# Mutating a nanobody against a BolA-like protein

The starting design is a 118-residue nanobody modelled against a eukaryotic BolA-like protein, where it covers a helical surface, a loop and the adjoining strand.

Target: MAVSKEQVESVLKEKLQPTNLVVEDTSGGCGASFDVKIASPLFAGKRVLERHRMVNSALTEELKSIHALTIKPVTPEQWVE

Starting nanobody: EVQLVESGGGLVQAGGSLRLSCAASGSDSDFDMSRWYRQAPGKQRELVASIFLMGIAYYVDSVKGRFTISRDNAENTLYLQMNSLKPEDTAVYYCWDRPIYDPDKKYWGQGTQVTVSS

The predicted pose of the binder on its target:
Amino acid sequence: MAVSKEQVESVLKEKLQPTNLVVEDTSGGCGASFDVKIASPLFAGKRVLERHRMVNSALTEELKSIHALTIKPVTPEQWVE
Amino acid sequence: EVQLVESGGGLVQAGGSLRLSCAASGSDSDFDMSRWYRQAPGKQRELVASIFLMGIAYYVDSVKGRFTISRDNAENTLYLQMNSLKPEDTAVYYCWDRPIYDPDKKYWGQGTQVTVSS
Repeated sequence: MAVSKEQVESVLKEKLQPTNLVVEDTSGGCGASFDVKIASPLFAGKRVLERHRMVNSALTEELKSIHALTIKPVTPEQWVE
Repeated sequence: EVQLVESGGGLVQAGGSLRLSCAASGSDSDFDMSRWYRQAPGKQRELVASIFLMGIAYYVDSVKGRFTISRDNAENTLYLQMNSLKPEDTAVYYCWDRPIYDPDKKYWGQGTQVTVSS
């Protein structure tokens, strides 16, 4: 089943409490590929690898249907529009 | 810089099994996505399987149930276990890795030949 951009957004908002979140479906709306730019205070003090693990963990169910995911996980202080 | 080296290819009878390995070496060998591709003679390179950082895997339909992608993070090695091989699986198999710290860079191995005879 296809995963919607809105589902990805909703899960990340619930689990990671972002201050900024941009989710883009890079598969032309088919839900197979997403870019995620996310700022969260929960990333403070975490190395980049751990931030990636946190996002992957949050999306465990969604990743069963997604075959490409690109993540840019930053702290709120690192966020650049 | 990362170098990827595949091994484990060879000639096998239909119905047989092979296990491909792709060893990664070099600095910054943390990958957020890894893949196996294959290219049969006269065809374009095609995706076979992907694995995400936490181990969730995707397979194309033609190999689902027969192939298993896995990664040993301690050895920084990507695997493809290929069971119930068919002549249609004959191809050069390539590993592909994307580093976390520079996701615009993608690394390819040199390829390993898999030949399945009937």

Numbering runs sequentially along each chain, without an antibody scheme. All structures and binding outcomes here are computer predictions, not measurements.

CDR2 supplies most contacts: the binder's F52 lies against the target's loop and strand, L53, M54 and I56 follow the helical surface, and Y58 meets target H67. CDR1 also reaches the loop and strand, while CDR3 touches both strand and helix. Each mutant is made from, and compared with, the working design, meaning the best so far.

## D32->N, R35->E, I100->D

Q: Binder D32 grazes target H52 and L69, R35 hydrogen-bonds to the target's H67 backbone, and I100 rests on target L49 and H52. What follows from changing all three?

A: The combination is predicted to be damaging, and no reliable pose emerges. Reversing a charge and placing an acid against a leucine could both be costly, but their effects cannot be separated.

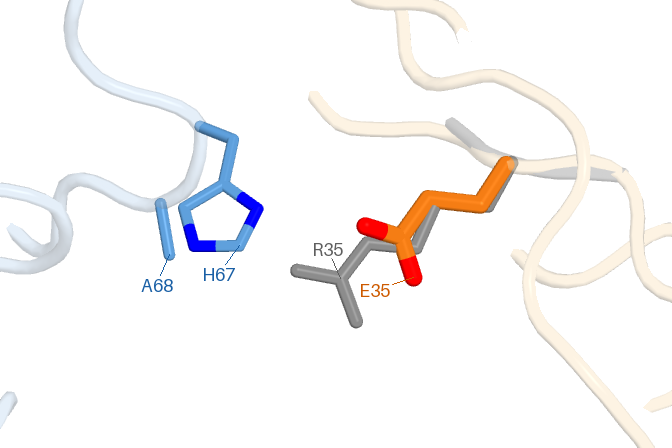
R35->E laid onto the earlier pose near target H67 and A68, with the old side chain gray, the new one orange and target residues blue. Dashes in these pictures mark polar contacts in a single prediction; a bond that most other predictions lack is treated as absent in the text.

## F52->N, Y101->D

Q: Binder F52 nestles among target L63, I66, H67, A68 and L69, while Y101 touches target V48. How do two smaller, polar residues fare?

A: They are predicted to be damaging, leaving the placement uncertain. Losing a ring from a largely hydrophobic patch is a plausible cause, though neither mutation is isolated.

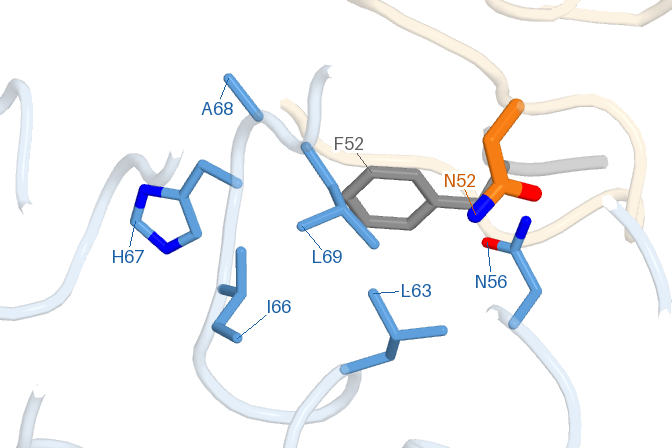
F52->N beside target L63, I66, H67, A68 and L69.

## Y101->E

Q: What if only Y101, the binder's contact with target V48, becomes acidic?

A: This is predicted to be tolerated, without a gain, so the starting design stays. E101 finds no lasting partner, while binder D30 now leans on target L49. The tyrosine appears dispensable.

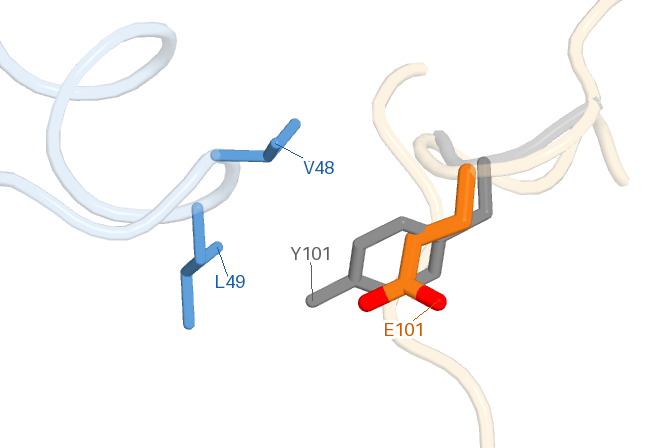
Y101->E near target V48 and L49.

## I56->V

Q: Binder I56 sits against target T60, L63 and K64. What does one carbon fewer do?

A: The mutation is predicted to be advantageous, and this becomes the working design. V56 keeps target L63 and K64 but lets go of T60. A smaller branched side chain may seat more easily, although the contacts alone do not explain the gain.

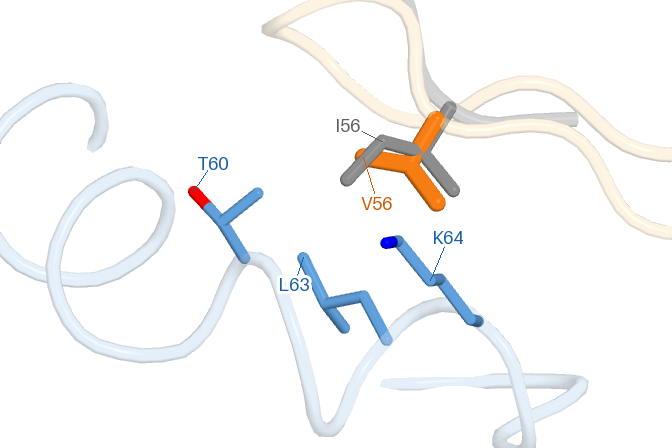
I56->V against target T60, L63 and K64.

## M33->Q

Q: In CDR1, M33 rests on target A68. What happens with an amide of similar length?

A: Predicted binding hardly changes: the mutation is tolerated but not kept. Q33 hydrogen-bonds to the target's H67 backbone, as binder S50 now does too. The polar contacts probably offset the lost packing.

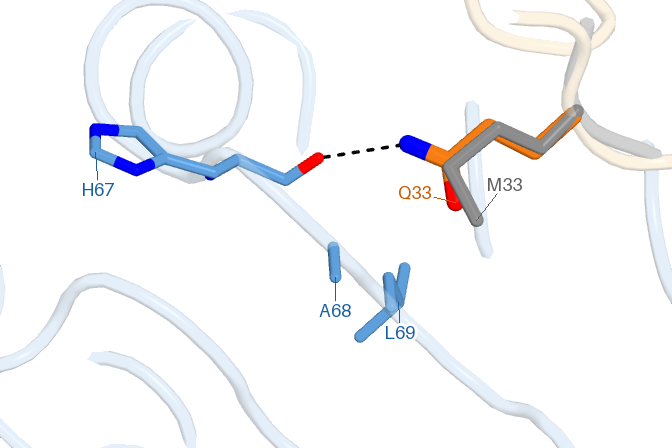
M33->Q beside target H67, A68 and L69.

## D32->S, F52->Y, Y101->E

Q: Binder D32 skims target H52 and L69, F52 lies on target L63, I66, A68 and L69, and Y101 meets target V48. How do these mutations combine?

A: Together they are predicted to be severely damaging, with no dependable pose. Y101->E was tolerated alone, which points toward position 32, position 52 or their combination.

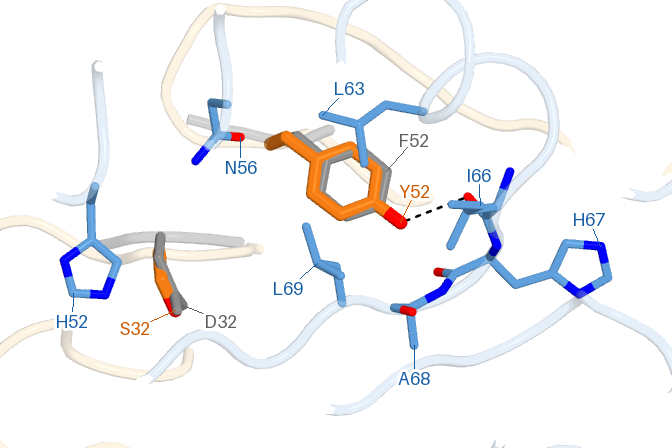
F52->Y and D32->S, with target H52, L63 and I66 through L69.

## F52->Y, L53->F

Q: Next to F52 and its hydrophobic patch, binder L53 fits among target L49, H52 and R53. What comes of enlarging both?

A: The pair is predicted to be highly damaging, and the binder cannot be placed reliably. A rigid ring may crowd the helix where leucine fitted, but the tyrosine's share is unresolved.

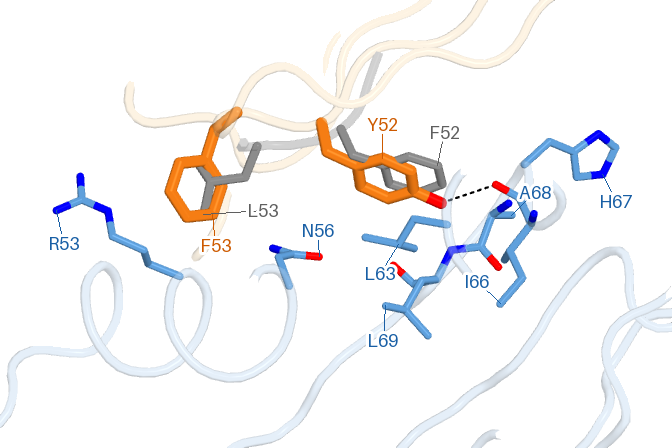
F52->Y and L53->F, with target R53, N56, L63 and I66 through L69.

## D32->V

Q: Binder D32 only brushes target H52 and L69. What does a hydrophobic replacement do?

A: This single mutation is predicted to be severely damaging, and no convincing pose remains. Such faint contacts do not explain it. Aspartate may help shape CDR1, or offer useful charge near the target's basic residues.

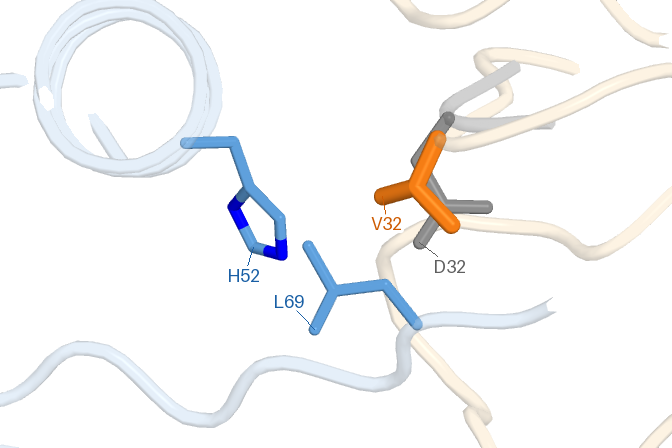
D32->V near target H52 and L69.

## M33->Q, F52->Y

Q: Binder M33 and F52 both touch target A68, and F52 also reaches target L63, I66 and L69. What if both gain polar groups?

A: The pair is predicted to be tolerated, with no net benefit, and is not adopted. Q33 bonds to the target's H67 backbone. Y52 stays on target L63 and L69 and hydrogen-bonds to the backbone at I66, H67 and A68. Tyrosine can evidently fit, casting more suspicion on its earlier companions D32->S and L53->F.

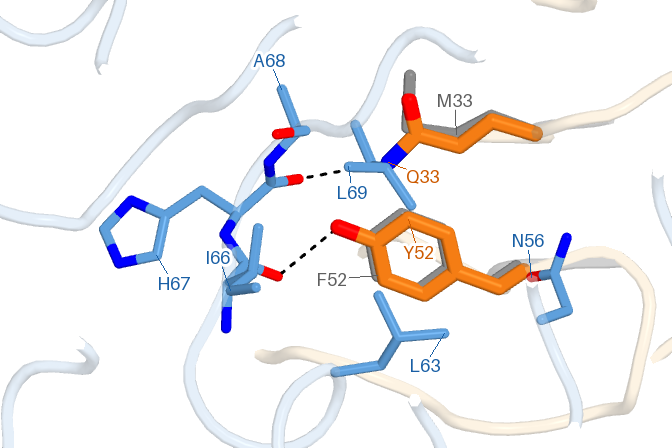
F52->Y and M33->Q, with target L63 and I66 through L69.

## I100->L

Q: In the working design, CDR3's I100 leans on target H52. Does the branching of its side chain matter?

A: Leucine is predicted to be tolerated, and the working design stands. L100 touches target L49 as well as H52, so this spot seems to accept either aliphatic shape.

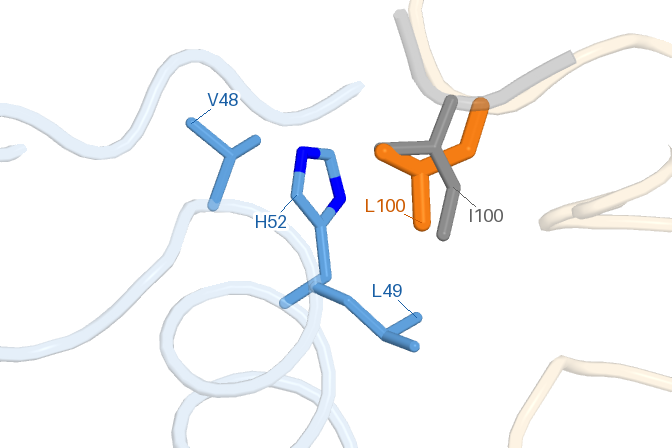
I100->L beside target V48, L49 and H52.

## M33->Q, M54->L, Y58->N

Q: Binder M33 touches target A68, M54 lies along target R53 and N56, and Y58 both rests on and hydrogen-bonds to target H67. What does replacing all three bring?

A: This mutant is predicted to be strongly advantageous and becomes the working design. Q33 bonds to the target's H67 backbone, and L54 adds target S57 to the existing contacts. N58 bonds to target H67 and the K64 backbone, while framework residue L47 settles against that histidine. Since M33->Q was neutral alone, the gain probably involves position 54, position 58 or both.

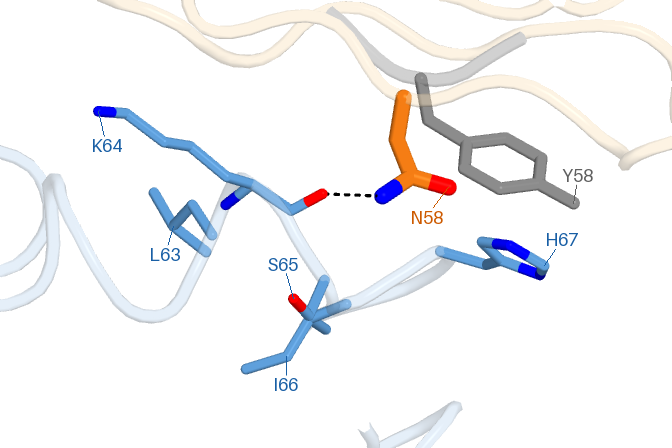
Y58->N beside target L63 through H67.

## D32->S

Q: Binder D32 still makes only glancing contact with target H52 and L69. How does a small polar substitute fare alone?

A: It is predicted to be severely damaging. S32 has no steady partner, and other contacts vanish: Q33's bond to the target's H67 backbone, F52's packing on target L69, and R98's bond to that leucine's backbone. This suggests that D32 helps hold the wider interface in position.

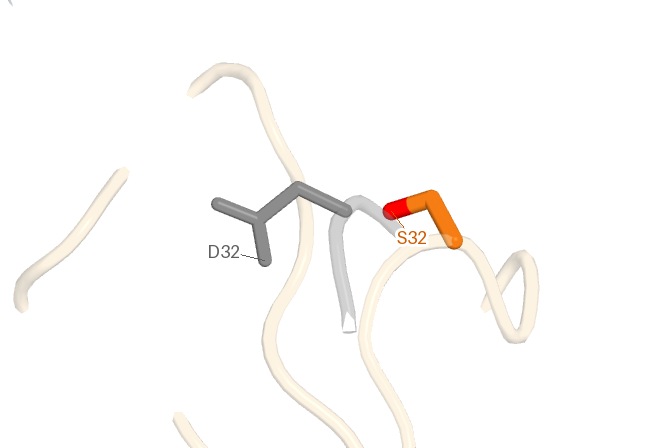
D32->S with the old binder laid onto the new pose, and no target residue near enough to draw.

## N58->Y

Q: Binder N58 hydrogen-bonds to target H67 and the K64 backbone. What if the original tyrosine returns?

A: The reversal is predicted to be damaging. Y58 touches and bonds to target H67, but the K64 bond goes, as does binder L47's contact with the histidine. Asparagine therefore earns some credit for the earlier gain, perhaps by reaching the backbone while leaving room for L47.

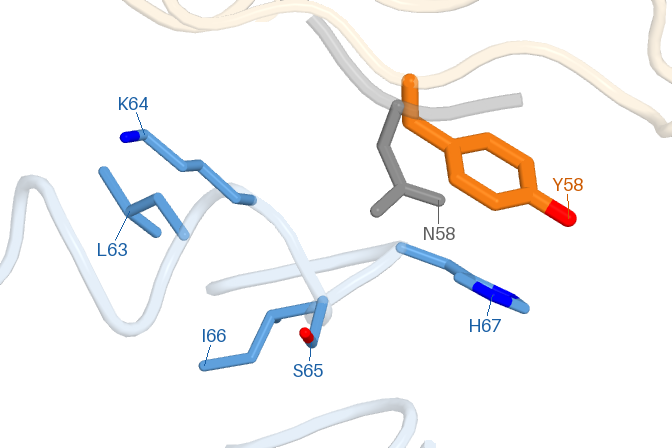
N58->Y beside target L63 through H67.

## S50->A

Q: Binder S50 hydrogen-bonds to the target's H67 backbone. What is its hydroxyl worth?

A: Removing it is predicted to be tolerated, though with no gain, so serine stays. A50 scarcely reaches target H67. Neighbouring hydrogen bonds to the same loop may make this one redundant.

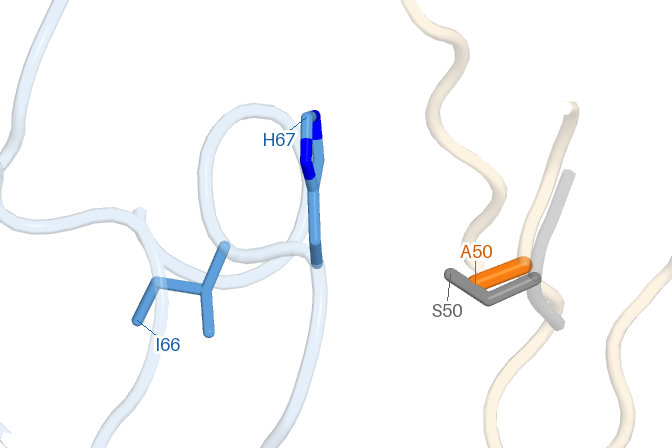
S50->A near target I66 and H67.

## D32->L, S50->A, L53->Y

Q: Binder D32 grazes target H52 and L69, S50 bonds to the target's H67 backbone, and L53 sits among target L49, H52 and R53. What do these three mutations do together?

A: They are predicted to be highly damaging and yield no trustworthy pose. S50->A was harmless alone. Losing D32 could suffice, so the ring at 53 cannot be judged separately.

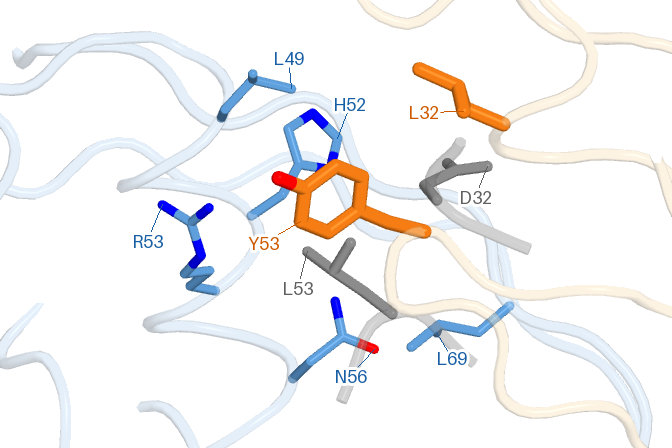
L53->Y and D32->L, with target L49, H52, R53, N56 and L69.

## L53->I, V56->F

Q: Binder L53 contacts target L49, H52 and R53, and V56 now contacts target T60, L63 and K64. How do other hydrophobic shapes suit these sites?

A: The prediction is again severely damaging. I53 trades target H52 for N56, and F56 keeps only target T60. Binder D32 gains packing on target H52 and Q33 a bond to the target's L69 backbone, to no avail. The ring may be too bulky, consistent with valine outdoing isoleucine there, but I53 could also contribute.

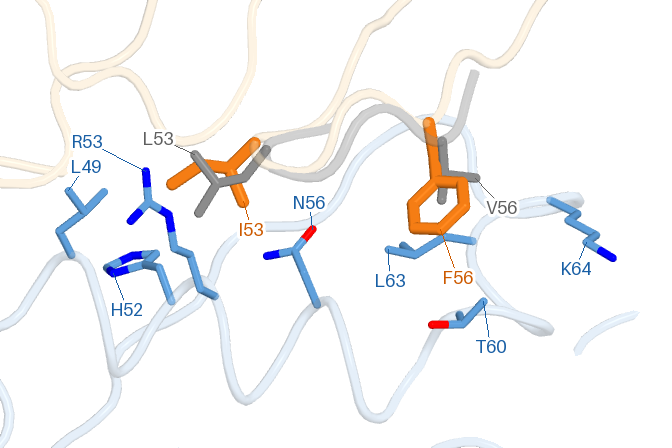
L53->I and V56->F, with target L49, H52, R53, N56, T60, L63 and K64.

## D30->G

Q: CDR1's D30 lies just within reach of target L49. What happens without its side chain?

A: Glycine is predicted to be severely damaging, with no reliable pose. That marginal contact cannot account for it; a looser CDR1 or the lost negative charge might.

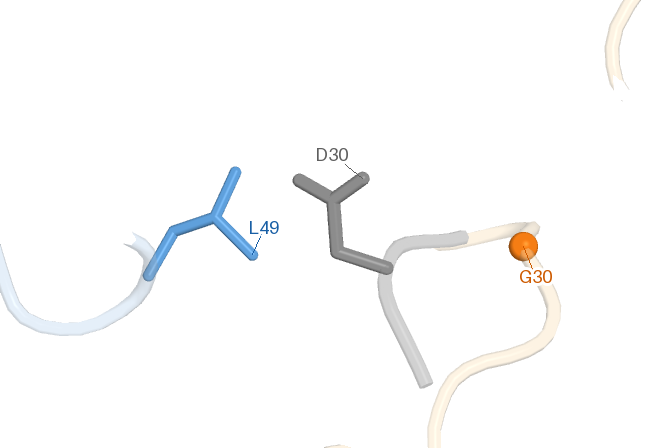
D30->G laid onto the earlier pose, near target L49.

## R35->N, R98->N, I100->V

Q: Binder R35 now only skims target H67 and A68, R98 bonds to target T70 and the L69 backbone, and I100 rests on target L49 and H52. What if all three shrink?

A: The set is predicted to be tolerated and does not displace the working design. N35 grazes target H67, N98 keeps only the backbone bond, and V100 retains both partners. Binder D32 now touches and bonds to target H52, and Q33 meets target A68. Meanwhile F52 loses target L69, and N58 its bond to target H67. These shifts may roughly cancel.

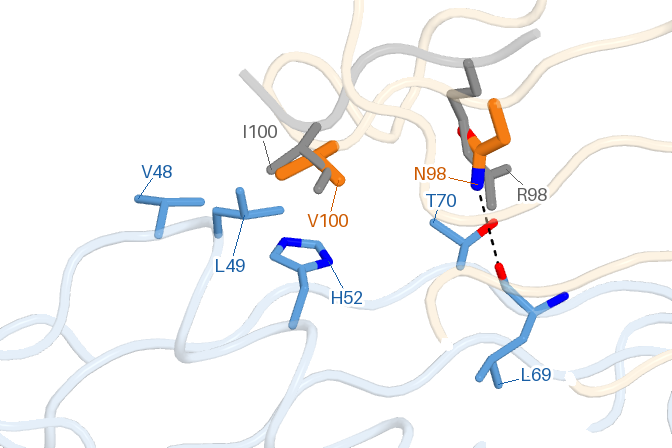
I100->V and R98->N, with target V48, L49, H52, L69 and T70.

## S29->E, F52->Y

Q: Binder S29 has no regular partner, while F52 lies on target L63, I66, A68 and L69. What do an added acid and an added hydroxyl bring?

A: The pair is predicted to be advantageous, and both mutations are kept. E29 also lacks a steady contact. Y52 rests on target L63 and L69 and hydrogen-bonds to the backbone at I66 and A68. Those bonds may help, but tyrosine brought no gain alongside M33->Q earlier, so E29's charge or the changed surroundings may matter too.

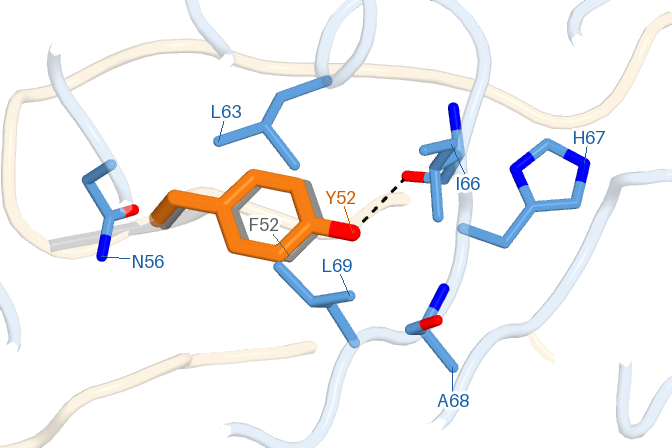
F52->Y beside target L63 and I66 through L69.

## What this target wants

The best design overall carries S29->E, M33->Q, F52->Y, M54->L, I56->V and Y58->N. It is predicted to bind far better than the start, with a confidently modelled interface.

Final nanobody: EVQLVESGGGLVQAGGSLRLSCAASGSDEDFDQSRWYRQAPGKQRELVASIYLLGVANYVDSVKGRFTISRDNAENTLYLQMNSLKPEDTAVYYCWDRPIYDPDKKYWGQGTQVTVSS

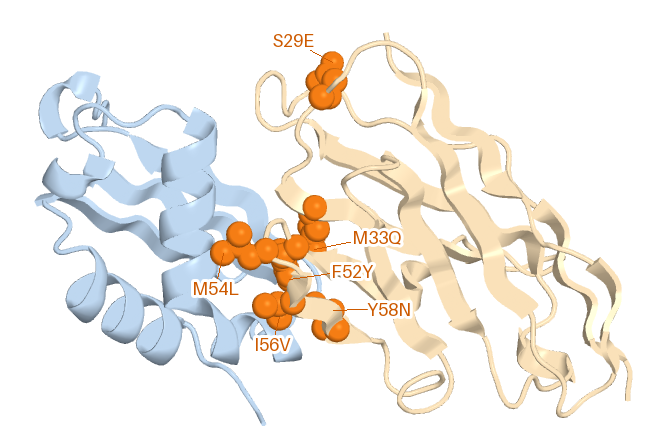
The final complex, with the target pale blue, the binder pale orange and side chains that differ from the start as orange spheres.

The predictions favor an interface carried by CDR2. Along the target's helical surface, that means moderately sized aliphatic side chains: leucines at binder positions 53 and 54, and valine at 56. Against target L63 and L69, they favor a ring at binder position 52, where tyrosine can also bond to the backbone. The target's loop suits polar partners, especially asparagine at binder position 58, with glutamine at 33 an acceptable option.

Binder positions 35, 50, 98, 100 and 101 appear more forgiving, with 100 accepting isoleucine, leucine or valine. The predictions argue against removing the binder's D30 or D32, however sparse their contacts. Rings at binder positions 53 and 56 also look risky, although they were tried only alongside other mutations.